Engineer: How does an antibody grip a helical surface where positive, negative and hydrophobic side chains lie close together? That is the problem posed by this bacterial XRE family transcriptional regulator.

The target sequence: MPKKPPDSPILDARYWKLMKRVAANIKRVRSERRLTQEDMLSLGFERRWFQRIESGTYSVSLPTLDRLARAFKVDVSEFFHP

The starting Fv: VH: EVKLLESGPGLVQPSQTLSLTCTVSGFSLDSYQVSWVRQPPGKGLEWIAAILIIGILRYNSALKSRLSINRDTSKSQVFLKMNSLQTEDTAIYFCTRPTSQRQQYYWGPGTMVTVSS VL: DIQMTQSPPSLSASLGDKVTITCQASQDISDHIAWYQQKPGKAPRQLIRYASYLALGTPSRFSGSGSGRDFSFSISNVASEDIASYYCLQFTPVETFGAGTKLEIK

Analyst: Every structure and binding effect here is a computed prediction, with no laboratory measurement behind it. Numbering is sequential along each chain. Binder residues carry VH or VL, and the rest are the target's. Each design is compared with its parent, the best so far.

Engineer: Give me a call on glutamine in place of VH Ile56: keep, cut, or indifferent?

Analyst: Cut; predicted binding worsens. This CDR-H2 isoleucine rests against target Asp39. Glutamine may lose that packing, but its position is too uncertain to tell.

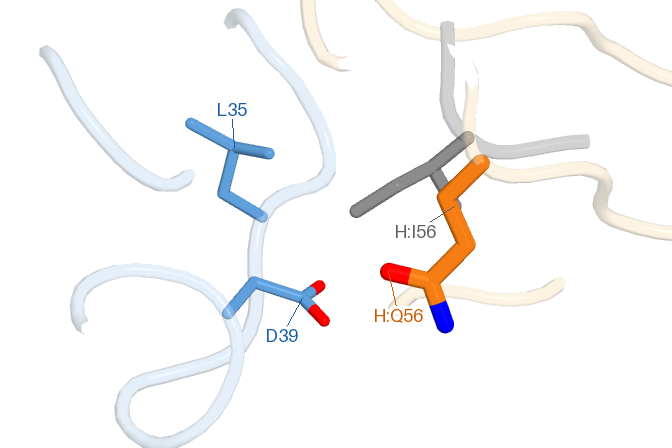
Glutamine (orange) in place of VH Ile56 (gray), with target Leu35 and Asp39 (blue). Throughout, dashed lines are the polar contacts of just the one model drawn; the discussion ignores those that don't recur across predictions.

Engineer: Is binding lost with histidine in place of VL Phe91 and arginine in place of VL Pro93?

Analyst: Yes, it's predicted to decline. Both original CDR-L3 residues lie against target Arg34, and the proline also meets Thr36. Neither replacement is placed reliably. Added positive charge near Arg34 could hurt, though the pair doesn't separate the two effects.

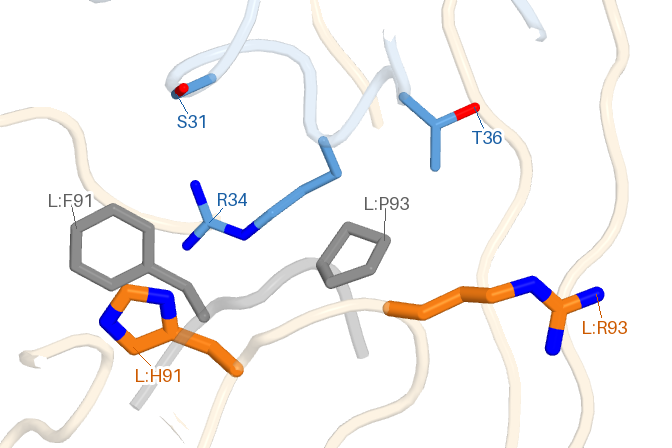
Histidine and arginine in place of VL Phe91 and VL Pro93, with target Ser31, Arg34 and Thr36.

Engineer: Is the design with aspartate in place of VH Gln33 an improvement over the parent?

Analyst: No, it's modelled as a large step backward. This CDR-H1 glutamine hydrogen-bonds to the backbone of target Glu32 and touches Arg33. Aspartate's contacts are unresolved, but an acid so near Glu32 may be repelled.

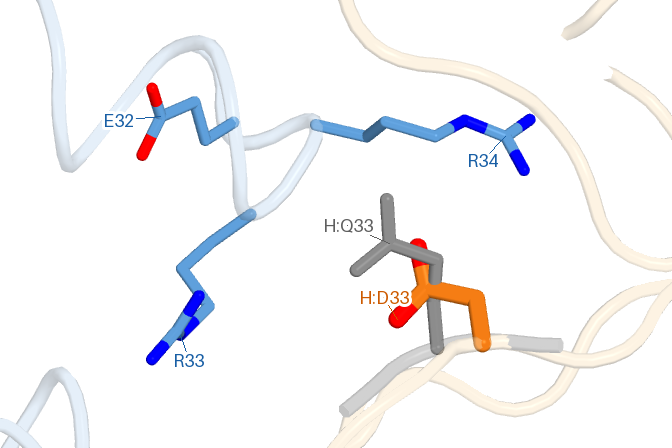
Aspartate in place of VH Gln33, with target Glu32, Arg33 and Arg34.

Engineer: True or false: histidine in place of VL Tyr50, with tryptophan in place of VL Glu95, would favor binding.

Analyst: False; they're expected to disfavor it strongly. The CDR-L2 tyrosine lies against target Arg28 and hydrogen-bonds to its backbone, while the CDR-L3 glutamate forms a salt bridge with Arg34. The new geometry is uncertain, but tryptophan cannot supply that charge.

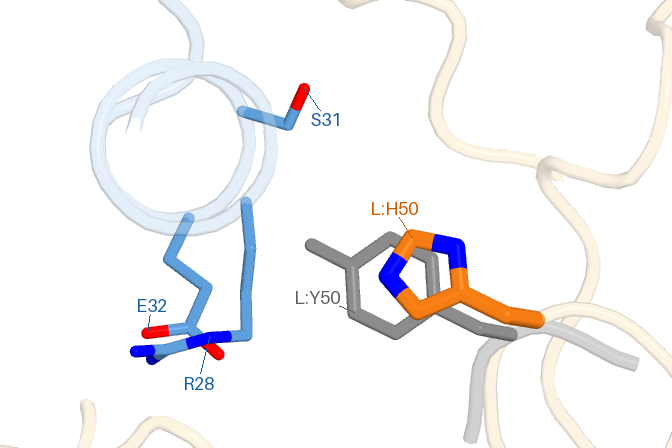
Histidine in place of VL Tyr50, overlaid on the parent's pose, with target Arg28, Ser31 and Glu32.

Engineer: Describe the change in predicted affinity with lysine in place of VL Pro93.

Analyst: Predicted affinity falls. Proline's contacts with target Arg34 and Thr36 have no clear successor. Both basic residues tried here appear in poorer designs, suggesting repulsion from Arg34 or a need for proline's rigid ring.

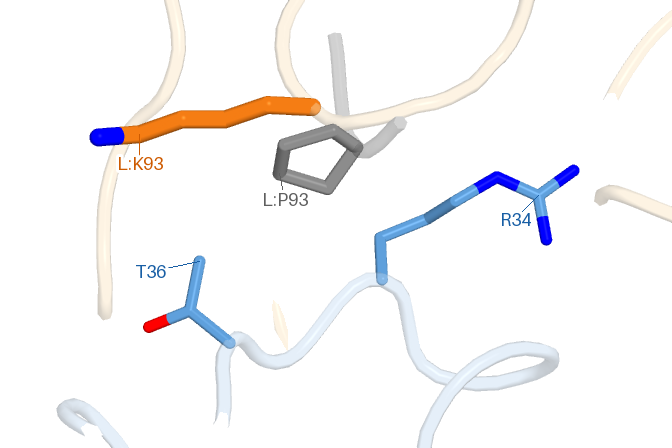
Lysine in place of VL Pro93, with target Arg34 and Thr36.

Engineer: Keep, cut, or indifferent on glutamine in place of VL Glu95?

Analyst: Cut; computed binding worsens sharply. Glutamine has no dependable placement, but it is about glutamate's size and lacks the charge. That points to the salt bridge with target Arg34, and fits the decline in the tryptophan design.

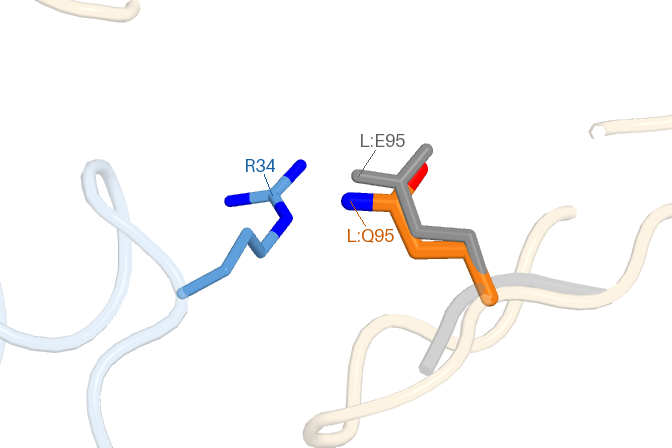
Glutamine in place of VL Glu95, overlaid on the parent's pose, with target Arg34.

Engineer: Is binding lost with tyrosine in place of VH Ile54?

Analyst: No, a gain is predicted, and this becomes the parent. The CDR-H2 isoleucine touches target Leu35, Ser42 and Leu43. Tyrosine keeps Leu43, reaches Ala71 and Lys73, and hydrogen-bonds to the Ala71 backbone. The backbone of VH Asp30 also gains a bond to Lys73. A long ring with a polar tip seems to suit this partly hydrophobic patch.

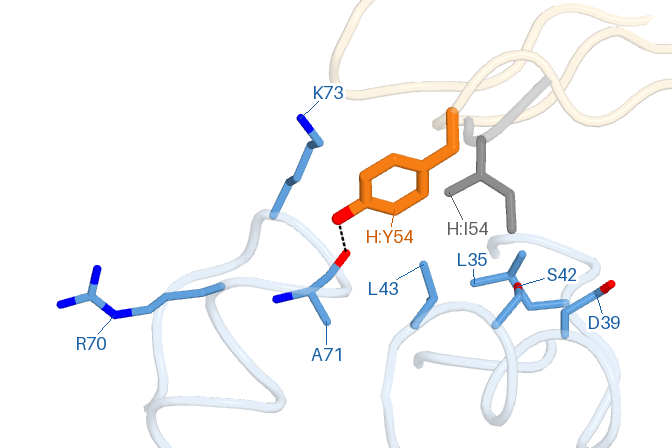
Tyrosine in place of VH Ile54, with target residues including Leu43, Ala71 and Lys73.

Engineer: Is methionine in place of VH Tyr54, with arginine in place of VH Gln101, an improvement?

Analyst: No, it's a predicted step backward. The parent has the tyrosine's new contacts, and its CDR-H3 glutamine touches target Arg28 and bonds through its own backbone to Glu32. Neither replacement can be located with confidence. Losing the Ala71 bond or adding charge near Arg28 could each contribute.

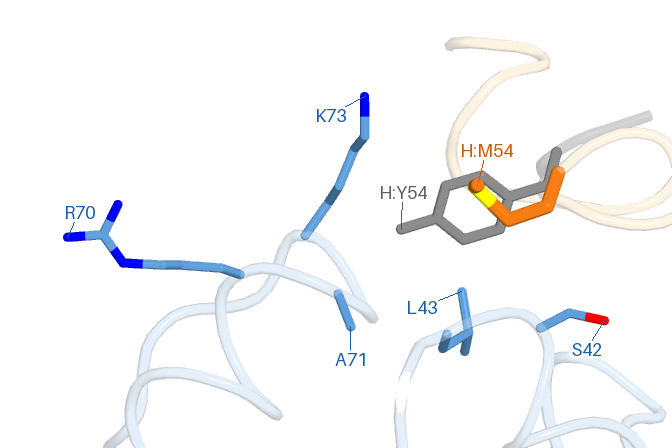
Methionine in place of VH Tyr54, with target residues including Leu43, Ala71 and Lys73.

Engineer: True or false: asparagine in place of VH Leu52, with aspartate in place of VL Phe91, would favor binding.

Analyst: False; modelled binding is far weaker. Both original side chains press against target Arg34, and the new arrangement is unclear. I infer that this arginine benefits from nonpolar neighbors, which another acid may not replace.

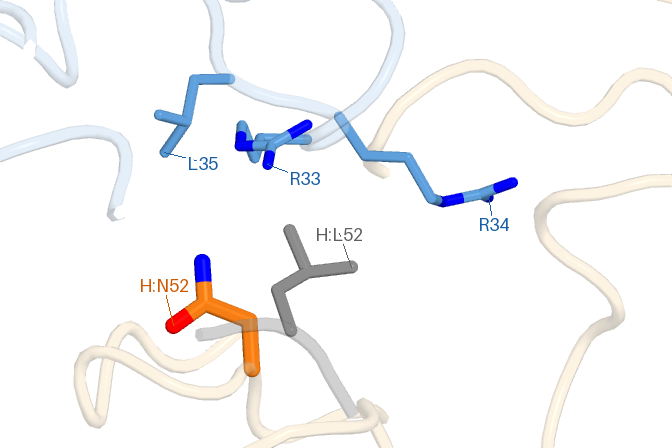
Asparagine in place of VH Leu52, with target Arg33, Arg34 and Leu35.

Engineer: What happens to predicted affinity with isoleucine in place of VH Gln33?

Analyst: Predicted affinity holds steady, so the parent stays. Isoleucine gives up the bond to target Glu32 but contacts both Arg33 and Arg34, perhaps in compensation. Aspartate's earlier penalty therefore probably involves more than a missing hydrogen bond.

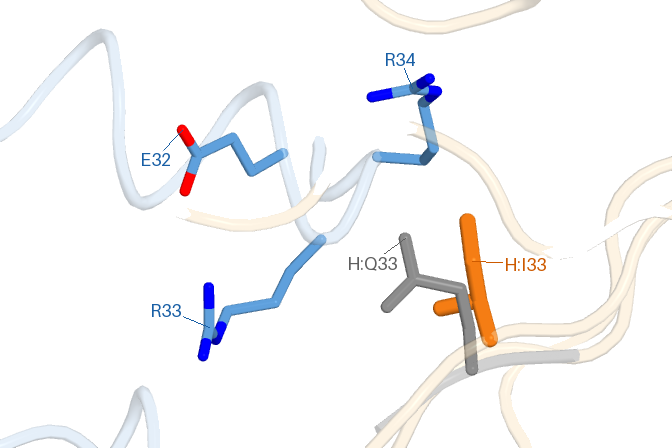
Isoleucine in place of VH Gln33, with target Glu32, Arg33 and Arg34.

Engineer: Your call on proline in place of VH Asp30?

Analyst: Indifferent; computed binding is flat, and aspartate stays. Proline loses the backbone bond to target Lys73 and only grazes it, while VH Gln33 slips off Arg33. Hydrogen bonds gained from VH Tyr105 to Arg34 and from VL Tyr50 to the Arg28 backbone may offset that.

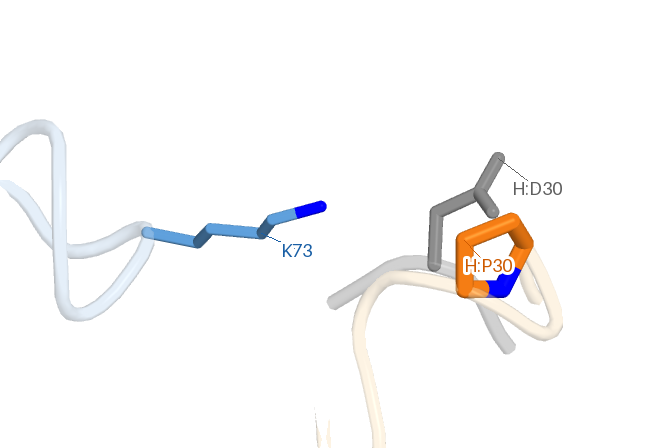
Proline in place of VH Asp30, with target Lys73.

Engineer: Is binding lost with phenylalanine in place of VH Leu52 and arginine in place of VL Tyr50?

Analyst: Yes, predicted binding declines steeply. In the parent, leucine meets target Arg34 and tyrosine meets Arg28. Crowding at the first and repulsion at the second are plausible, but there is no trustworthy pose to decide from.

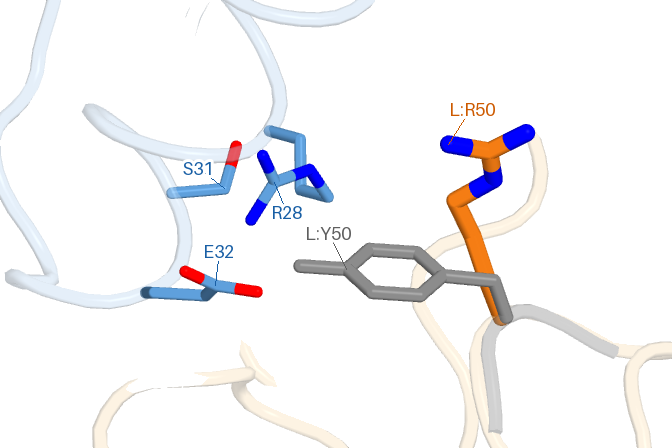
Arginine in place of VL Tyr50, overlaid on the parent's pose, with target Arg28, Ser31 and Glu32.

Engineer: Does lysine in place of VH Arg102 improve on the parent?

Analyst: No, it's modelled as on par and isn't carried forward. Either residue in this CDR-H3 position touches and hydrogen-bonds to target His81. Lysine adds a salt bridge with Glu78, and the contacts don't explain why that brings no gain.

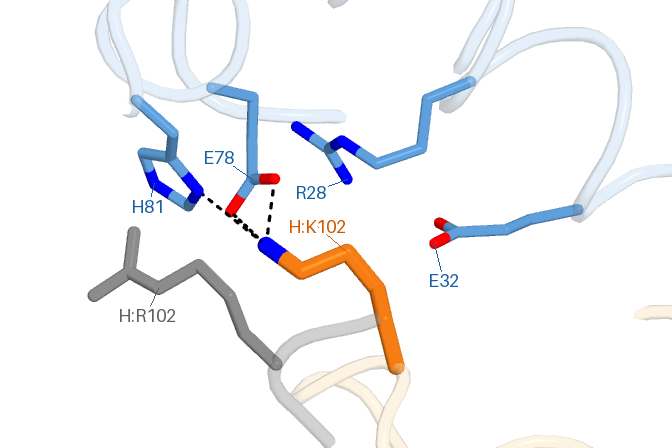
Lysine in place of VH Arg102, with the parent overlaid on the new pose, beside target Arg28, Glu32, Glu78 and His81.

Engineer: True or false: leucine in place of VH Ile53 would favor binding.

Analyst: True, as predicted, and it becomes the parent. This CDR-H2 position keeps target Arg33 and trades Leu35 for Phe72 and Lys73. The VH Ser31 backbone gains a bond to Arg33, and VH Arg102 pairs with Glu78. The two side chains are isomers, so shape is the likely reason.

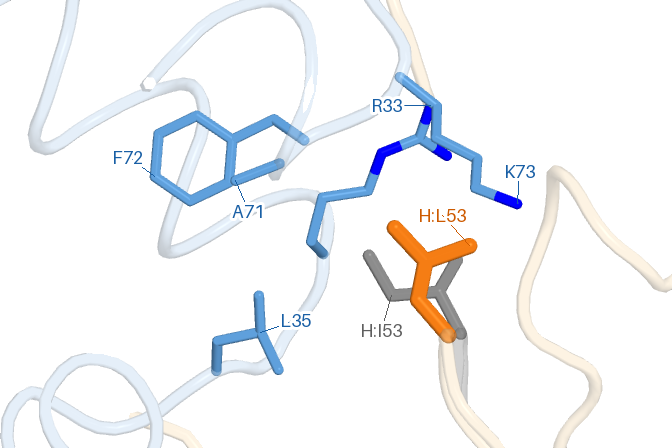
Leucine in place of VH Ile53, with target residues including Arg33, Phe72 and Lys73.

Engineer: Describe the effect of valine in place of VH Ile56.

Analyst: Predicted affinity falls. Isoleucine sits against target Asp39, whereas the shorter valine only brushes it and Leu35. The newly gained links to Arg33 and Glu78 also disappear. Taken with glutamine, this suggests that both reach and nonpolar character matter.

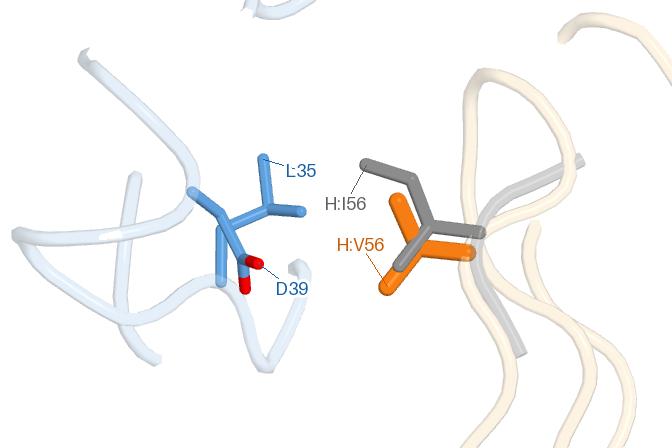
Valine in place of VH Ile56, with target Leu35 and Asp39.

Engineer: Keep, cut, or indifferent on aspartate in place of both VH Ser31 and VL Ser30?

Analyst: Keep; predicted binding improves, giving a new parent. VH Asp31 retains the backbone bond to target Arg33 and adds a salt bridge with Lys73. VL Asp30 turns a glancing contact with Lys27 into another. Elsewhere, VH Tyr105 bonds to Arg34, VH Gln101 loses its Glu32 bond, and VH Arg102 nears the like-charged Arg28. Pairing the lysines probably helps, but neither mutation can be credited alone.

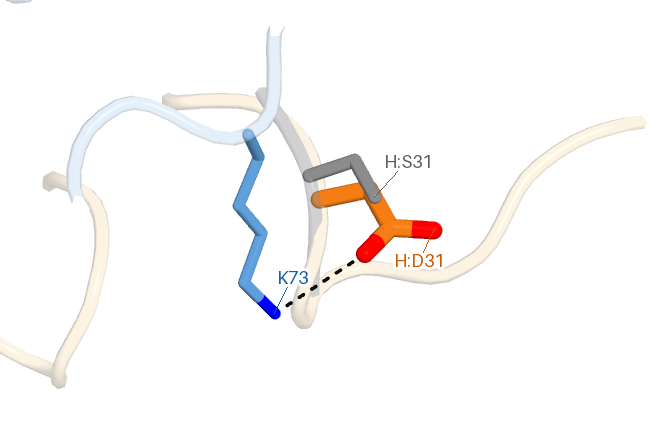
Aspartate in place of VH Ser31, with target Lys73.

Engineer: Is binding lost with lysine in place of VH Gln104 and glutamine in place of VL Phe91?

Analyst: Yes, computed binding drops greatly. Neither residue at VH 104 makes a lasting target contact. Glutamine at VL 91 scarcely reaches Arg34, which also loses its bond from VH Tyr105, and VH Tyr54 loses packing against Ala71. Bonds regained by VH Arg58 and VH Gln101 don't appear to compensate. I suspect the missing ring, though it is never changed alone.

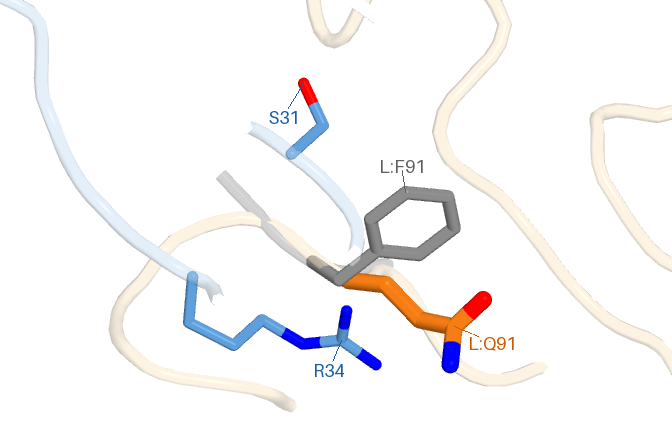
Glutamine in place of VL Phe91, with target Ser31 and Arg34.

Engineer: On this parent, is isoleucine in place of VH Gln33 an improvement?

Analyst: No, now it's a predicted step backward. It again swaps the Glu32 bond for contact with target Arg33 and Arg34. VH Gln101 regains its Glu32 bond, but VH Tyr105 and VL Tyr50 lose their hydrogen bonds, and VL His32 loses packing against target Ser31. A mutation's cost apparently depends on its surroundings.

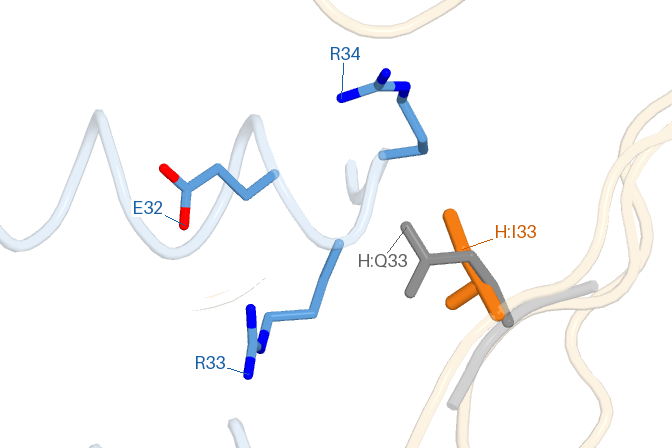
Isoleucine in place of VH Gln33, beside target Glu32, Arg33 and Arg34.

Engineer: Which design comes out best?

Analyst: The one with aspartate at VH 31 and VL 30, leucine at VH 53 and tyrosine at VH 54. Its predicted binding is far better than the start's, and its interface is modelled with confidence.

Its sequence: VH: EVKLLESGPGLVQPSQTLSLTCTVSGFSLDDYQVSWVRQPPGKGLEWIAAILLYGILRYNSALKSRLSINRDTSKSQVFLKMNSLQTEDTAIYFCTRPTSQRQQYYWGPGTMVTVSS VL: DIQMTQSPPSLSASLGDKVTITCQASQDIDDHIAWYQQKPGKAPRQLIRYASYLALGTPSRFSGSGSGRDFSFSISNVASEDIASYYCLQFTPVETFGAGTKLEIK

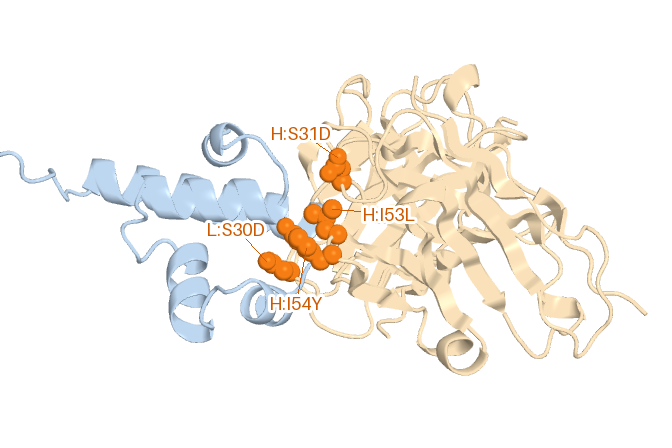
The final complex, with the target pale blue, the binder pale orange and the mutated side chains as orange spheres.

Engineer: So what does this target want from a binder?

Analyst: The predictions favor surrounding target Arg34 with an acid at VL 95 and nonpolar packing from VH Leu52, VL Phe91 and VL Pro93, although VH 52 and VL 91 are judged only from paired mutations. In CDR-H2 they favor leucine at 53 against target Phe72, tyrosine at 54 reaching the Ala71 backbone, and isoleucine at 56 against Asp39. They also favor acids at VH 31 and VL 30 together, facing Lys73 and Lys27, with VH Gln33 and VL Tyr50 retained to bond to the target's backbone. They argue against neutralizing VL Glu95, putting positive charge at VL 93, stripping the nonpolar contacts from Arg34, shortening VH Ile56, or placing an acid at VH 33 beside target Glu32.